# Reshaping a helical minibinder against a grass trafficking protein

The starting design is an 86-residue minibinder whose second and third helices lie against a trafficking protein particle complex subunit from grasses (Poaceae).

Target sequence: MASTACFVIVSKNDIPIYEAEVGSAPKKEDLAYQHQFILHAALDVVQDLAWSTNAMFLKSVDRFNDLVVSGYVTAGHVRFMLLHDSRSEDGIKSFFQEVHELYIKIFLNPLYLPGSRITSSHFDTKVRALARRYL

Starting design: MGEYYRILDEIERWINEQPIPPEKKRDLRSLVEYLRRLVRRIEKKKDPERKRNQIEVLRAFIEFLIHLAKKTLREAERERRRGGHN

Here is the predicted structure of the unmutated complex.
């Protein structure tokens, strides 16, 4: 497992609806804030790239030192973002694809209000298991 | 947007002058350089709403950089007073 892996799902309205530290937890609170700021700054790059390509998986949208931000955009303009120091492009792509399948099940649940936070512990458990497998 | 470059230059100058460990100066300077890249990206943004939103991100990130730099200096001063070794 990579030492840094911070995963975020952002609604089409630019609101974070799911967040998980799926690698080693930052040892300092300031490092966690830095990671959040990098992801927030990179969100706009994801949006720009989504307009310029039909590909869902966006390999690298931003970099800071040895950290990379990877992105994935669904047809409904929900965005998955991962800040990582991992080098496995295939693993990240597989992770996003599998999380996309989980997200579709959430979205199709008639009790789920689109754009709201994902609070399902089942979803969170599965996302973390996928991260251990692929990241 | 020129004002943000001047602010970042002043912050970097201040960091370079402080008695803090070299590895921590390097980390802070790396963040300054990332923020310069963010300024350049925002300058090229054409959509006014998205540009404004990213300026707010930039401002908050700069405030965080200042906080982190000051905190780093305080921690370095505490280590020197205790006679600690690094």

The binder's V57, F61 and F64 cover a helical stretch of the target that includes F37 and A41. Binder Y34 reaches the target's strand residues D62 and F64, while binder R41, K45, R50 and K71 form salt bridges with surrounding aspartates. All structures and binding outcomes here are computed, not measured.

Each variant is made from the parent, the best design so far.

## 1. Positions 26 and 79

How do R to E at position 26 and E to A at position 79 affect the binder?

Result: It probably matches the parent. Neither position holds a steady target contact, before or after.

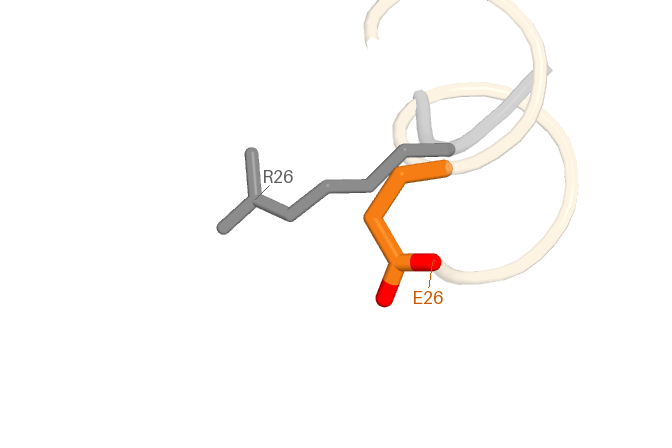
R to E at position 26, with no target residue near enough to draw; close-ups show old side chains gray, new ones orange and target residues blue. Here and below, any dashes link polar atoms that lie close in one sampled model; the text follows the consensus of the predictions, so the two can differ.

## 2. Positions 34, 57 and 67

Would a variant with Y to T at position 34, V to Q at 57 and H to N at 67 bind the target better or worse than the parent?

Result: Far worse, by prediction. The variant cannot be placed reliably. Threonine may fall short of target D62, and glutamine brings a polar group toward target A41.

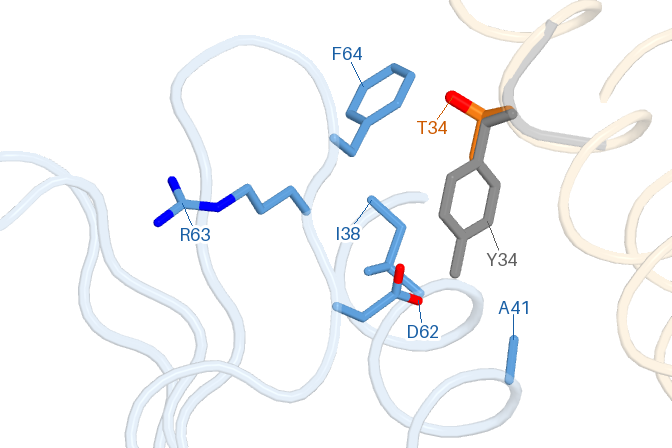
Y to T at position 34, overlaid on the parent's pose, with target A41, D62 and F64.

## 3. Positions 45, 60 and 64

Do K to I at position 45, A to L at 60 and F to M at 64 weaken or strengthen the association?

Result: They greatly weaken the modelled association, leaving its geometry uncertain. Possible causes include lost salt bridges to target D44 and D48, crowding at target F37 and the missing ring.

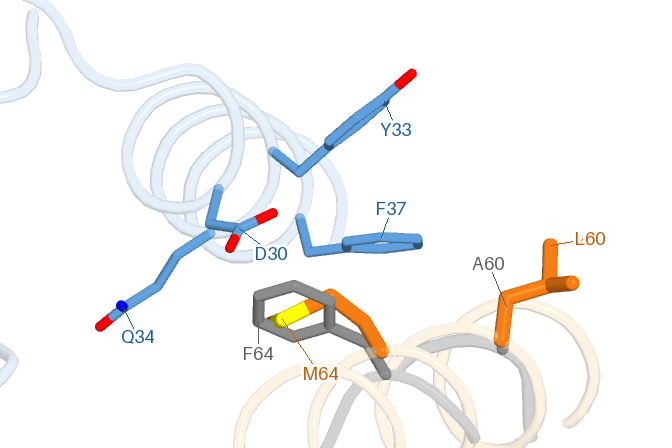
F to M at position 64 and A to L at 60, with target Y33, Q34 and F37.

## 4. Positions 57 and 67

After V to I at position 57 and H to Y at 67, does the binder attach better?

Result: No, it is predicted to attach about as before. Isoleucine keeps target H40 but loses A41, and tyrosine, like histidine, only grazes target D30. The parent stays.

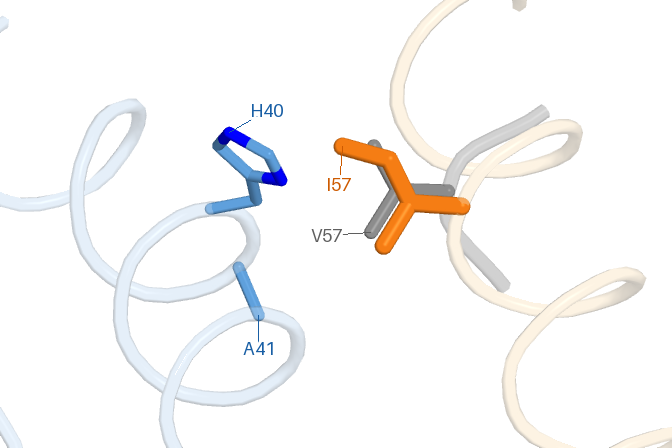
V to I at position 57, with target H40 and A41.

## 5. Positions 34, 60 and 61

Do Y to L at position 34, A to W at 60 and F to Y at 61 favour binding?

Result: They strongly disfavour predicted binding, and no dependable arrangement emerges. Leucine cannot hydrogen-bond to target D62, and the larger rings may crowd target F37 and I38.

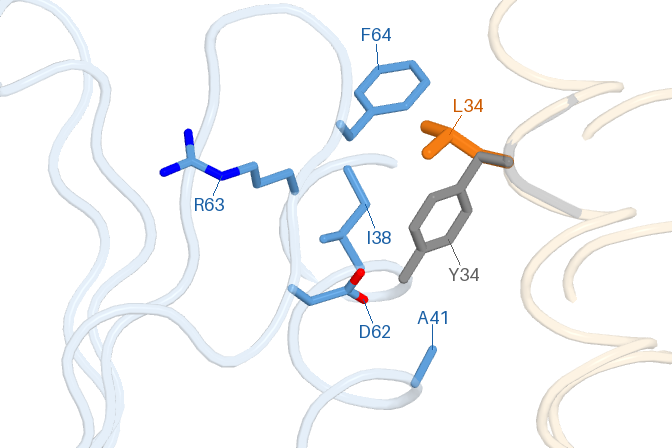
Y to L at position 34, overlaid on the parent's pose, with target A41, D62 and F64.

## 6. Positions 68 and 71

How does the binder fare with L to A at position 68 and K to R at 71?

Result: It probably underperforms the parent. Arginine preserves the salt bridge to target D30, and binder E75 gains one to target K28. Alanine hardly reaches D30, however, so losing leucine's packing is the likelier cost.

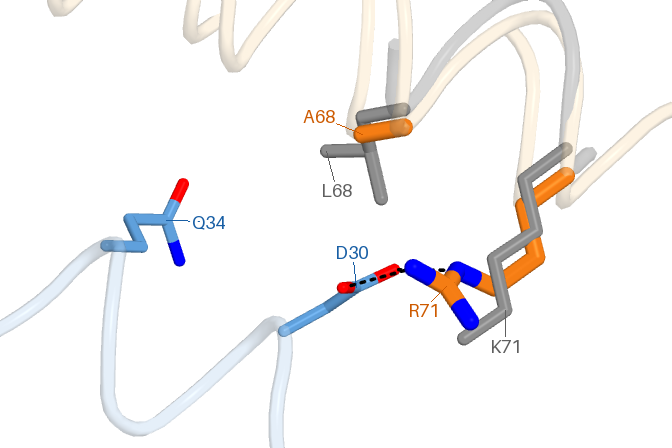
K to R at position 71 and L to A at 68, with target D30 and Q34.

## 7. Positions 41 and 61

Would a variant with R to A at position 41 and F to V at 61 bind better or worse?

Result: Far worse in the prediction, with no trustworthy placement. Alanine cannot pair with target D62, and valine probably leaves a gap over target F37 and I38.

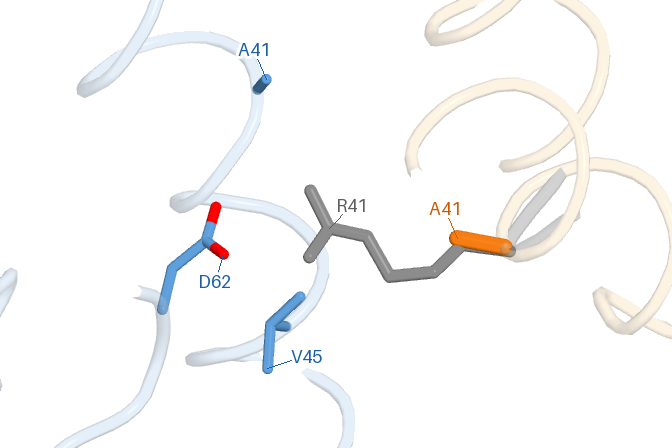
R to A at position 41, overlaid on the parent's pose, with target A41, V45 and D62.

## 8. Positions 50, 64 and 71

Do R to K at position 50, F to S at 64 and K to T at 71 loosen or tighten the association?

Result: They loosen the computed association greatly, and the binder's position becomes uncertain. Serine likely cannot replace a ring against target Y33 and F37, and threonine has no charge for target D30.

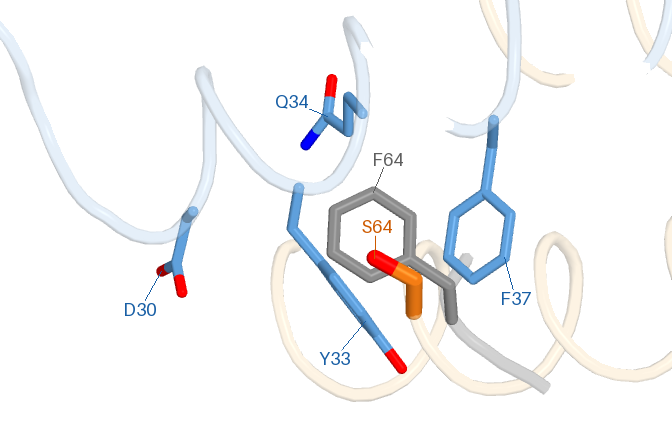
F to S at position 64, with target D30, Y33, Q34 and F37.

## 9. Positions 38, 54 and 57

Does the binder attach better after L to Y at position 38, Q to M at 54 and V to F at 57?

Result: Yes, predicted attachment improves, and this becomes the parent. Y38 and M54 keep their predecessors' contacts with target A41 and D44, respectively. F57 retains target H40 and A41 and adds F37, although binder A60 leaves F37 and binder F64 leaves target D30. The ring's wider coverage may help, but the mutations share the credit.

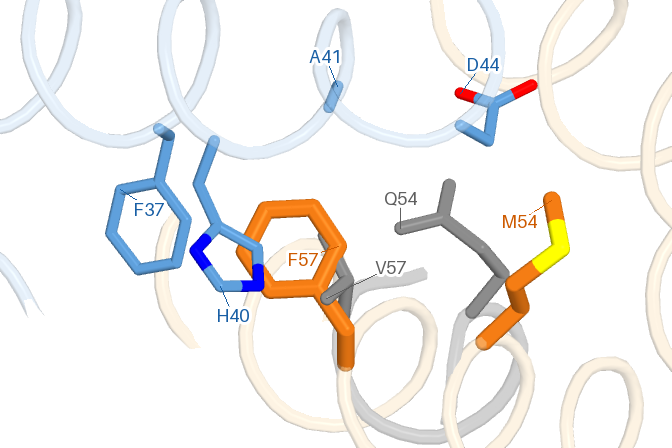
V to F at position 57 and Q to M at 54, with target F37, H40, A41 and D44.

## 10. Positions 30 and 34

Do S to A at position 30 and Y to F at 34 favour or disfavour binding?

Result: Neither, as modelled, so the parent stays. Both residues still rest against target F64. The hydrogen bond to target D62 disappears, suggesting that the ring at 34 matters more than its hydroxyl.

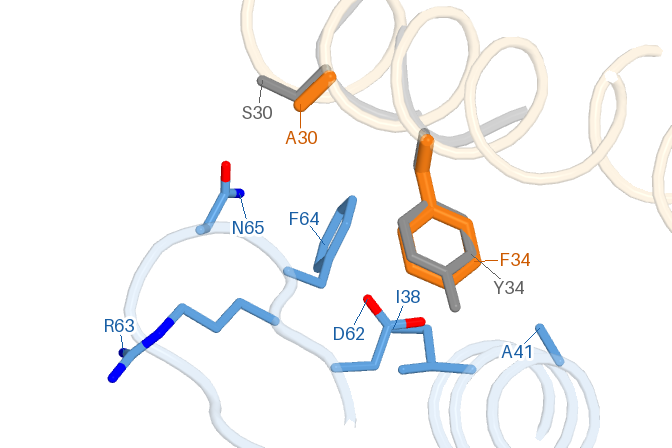
Y to F at position 34 and S to A at 30, with target I38, D62, F64 and N65.

## 11. Positions 23, 26 and 57

How do E to K at position 23, R to E at 26 and F to L at 57 affect the binder?

Result: It probably falls behind the parent. Positions 23 and 26 make no lasting target contact. Leucine meets the same target residues as phenylalanine, and binder A60 and F64 regain their earlier contacts, so the flat ring may simply fit better.

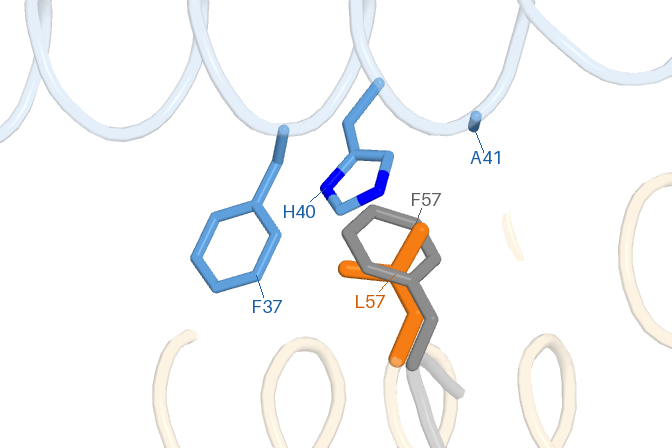
F to L at position 57, with target F37, H40 and A41.

## 12. Positions 19, 50 and 67

With P to R at position 19, R to V at 50 and H to Y at 67, would the variant bind better or worse than the parent?

Result: Better, by prediction, and all three mutations are carried forward. Y67 now leans on target D30, position 19 stays off the interface, and V50 drops the contact arginine had with target Q47. Binder R37 loses its hydrogen bond to target R63's backbone, and binder R41 its salt bridge to target D62. These contacts do not readily explain the gain, especially as variant 4 also had Y67.

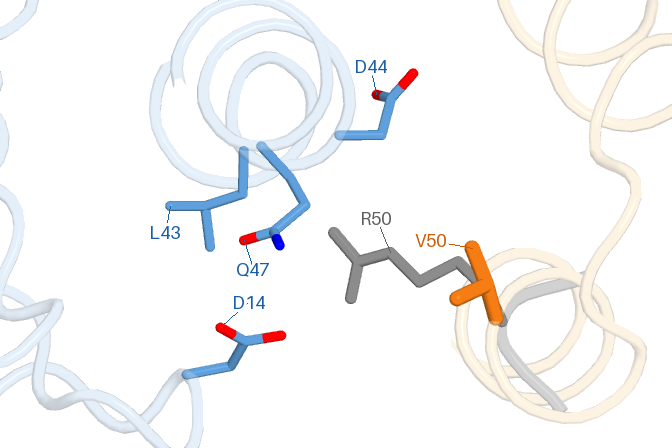
R to V at position 50, with target L43, D44 and Q47.

## 13. Positions 54 and 64

Do M to A at position 54 and F to M at 64 weaken or strengthen the association?

Result: They sharply weaken the predicted association. Alanine loses target D44 and methionine loses target Y33, while polar contacts reshuffle elsewhere. Reduced packing at either site could be responsible.

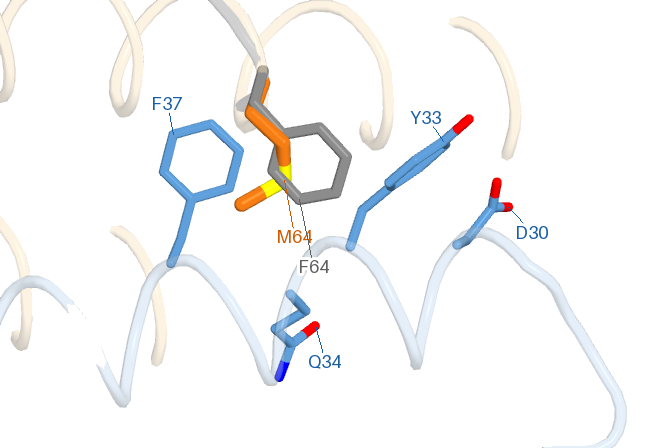
F to M at position 64, with target Y33, Q34 and F37.

## 14. Positions 38, 45 and 64

After Y to R at position 38, K to Y at 45 and F to W at 64, does the binder attach better?

Result: No, it is expected to attach far less well. Y45 hydrogen-bonds to target D44 and D48 in place of lysine's salt bridges, though binder R38 and R41 form new ones there. Tryptophan keeps phenylalanine's partners, but binder E75 leaves target K28 and nears the like-charged D30. The bulkier ring may shift the helix.

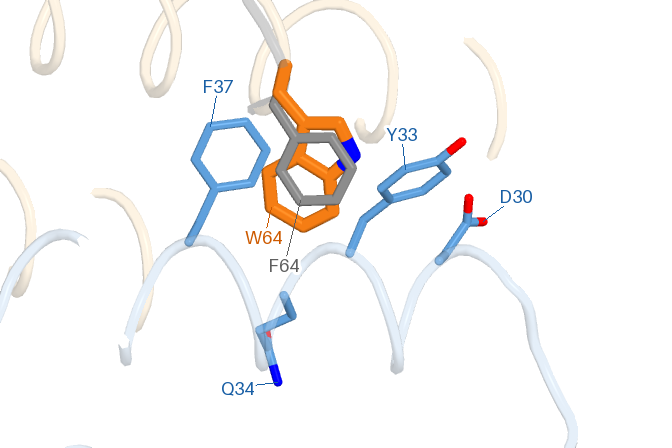
F to W at position 64, with target D30, Y33, Q34 and F37.

## 15. Positions 57 and 75

Do F to I at position 57 and E to Q at 75 favour or disfavour binding?

Result: They disfavour modelled binding. Isoleucine loses target F37 and only brushes H40 and A41, while neutral glutamine gives up the salt bridge to target K28. Either loss could matter.

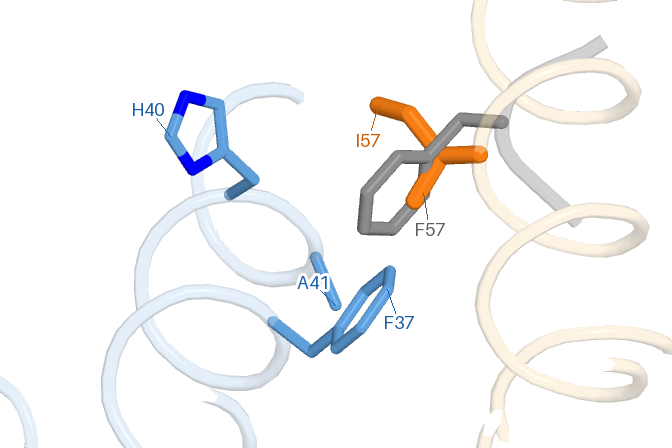
F to I at position 57, with target F37, H40 and A41.

## 16. Positions 7 and 70

How does the binder fare with I to L at position 7 and K to E at 70?

Result: It probably outperforms the parent, and both mutations are kept. Neither site, in the first and third helices respectively, steadily touches the target, so contacts leave the gain unexplained.

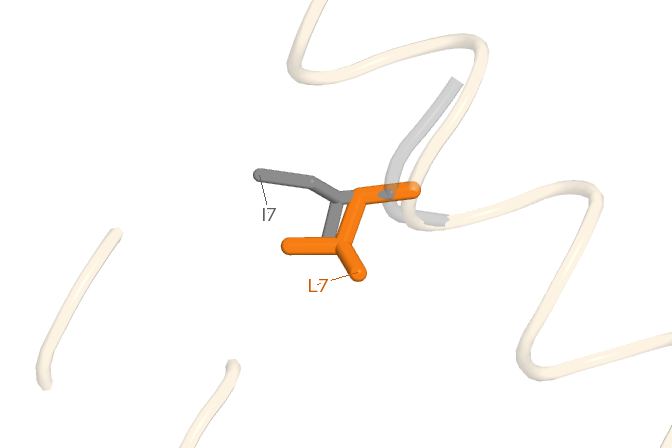
I to L at position 7, with no target residue near enough to draw.

## What this target wants

Variant 16 is the best design overall, combining its mutations with those of variants 9 and 12. It is predicted to bind far better than the start, through a confidently modelled interface.

Final design: MGEYYRLLDEIERWINEQRIPPEKKRDLRSLVEYLRRYVRRIEKKKDPEVKRNMIEFLRAFIEFLIYLAEKTLREAERERRRGGHN

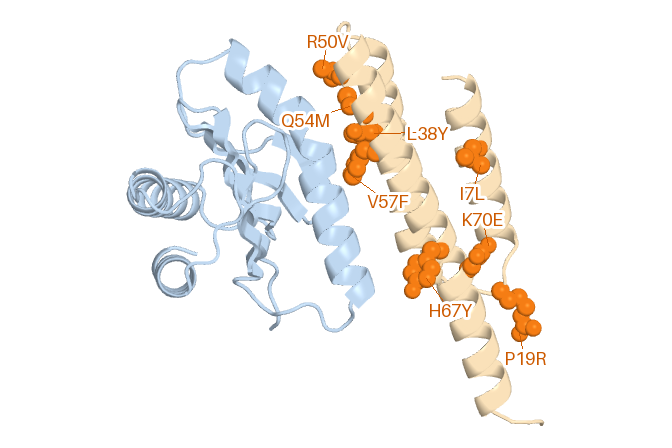
The final complex, with the target pale blue, the binder pale orange and side chains that differ from the start as orange spheres.

The predictions favour an aromatic centre: phenylalanines at binder positions 57, 61 and 64 around target F37, and tyrosine or phenylalanine at 34 against target I38, A41 and F64. Binder Y38 and M54 extend the packing to target A41 and D44.

At the acidic edges, they favour positive side chains, with binder R41 and K45 near target D44 and D48, and K71 at target D30. Binder L68 also covers D30, and Y67 hydrogen-bonds to it in the final design.

They argue against swapping the ring at 57 for leucine or isoleucine, or trimming 54 or 68 to alanine. Every variant that replaces binder F61 or F64, or removes the ring at 34, is predicted to fare far worse. Those mutations always come with others, so their individual costs remain inferences, but the safest course is to keep these rings.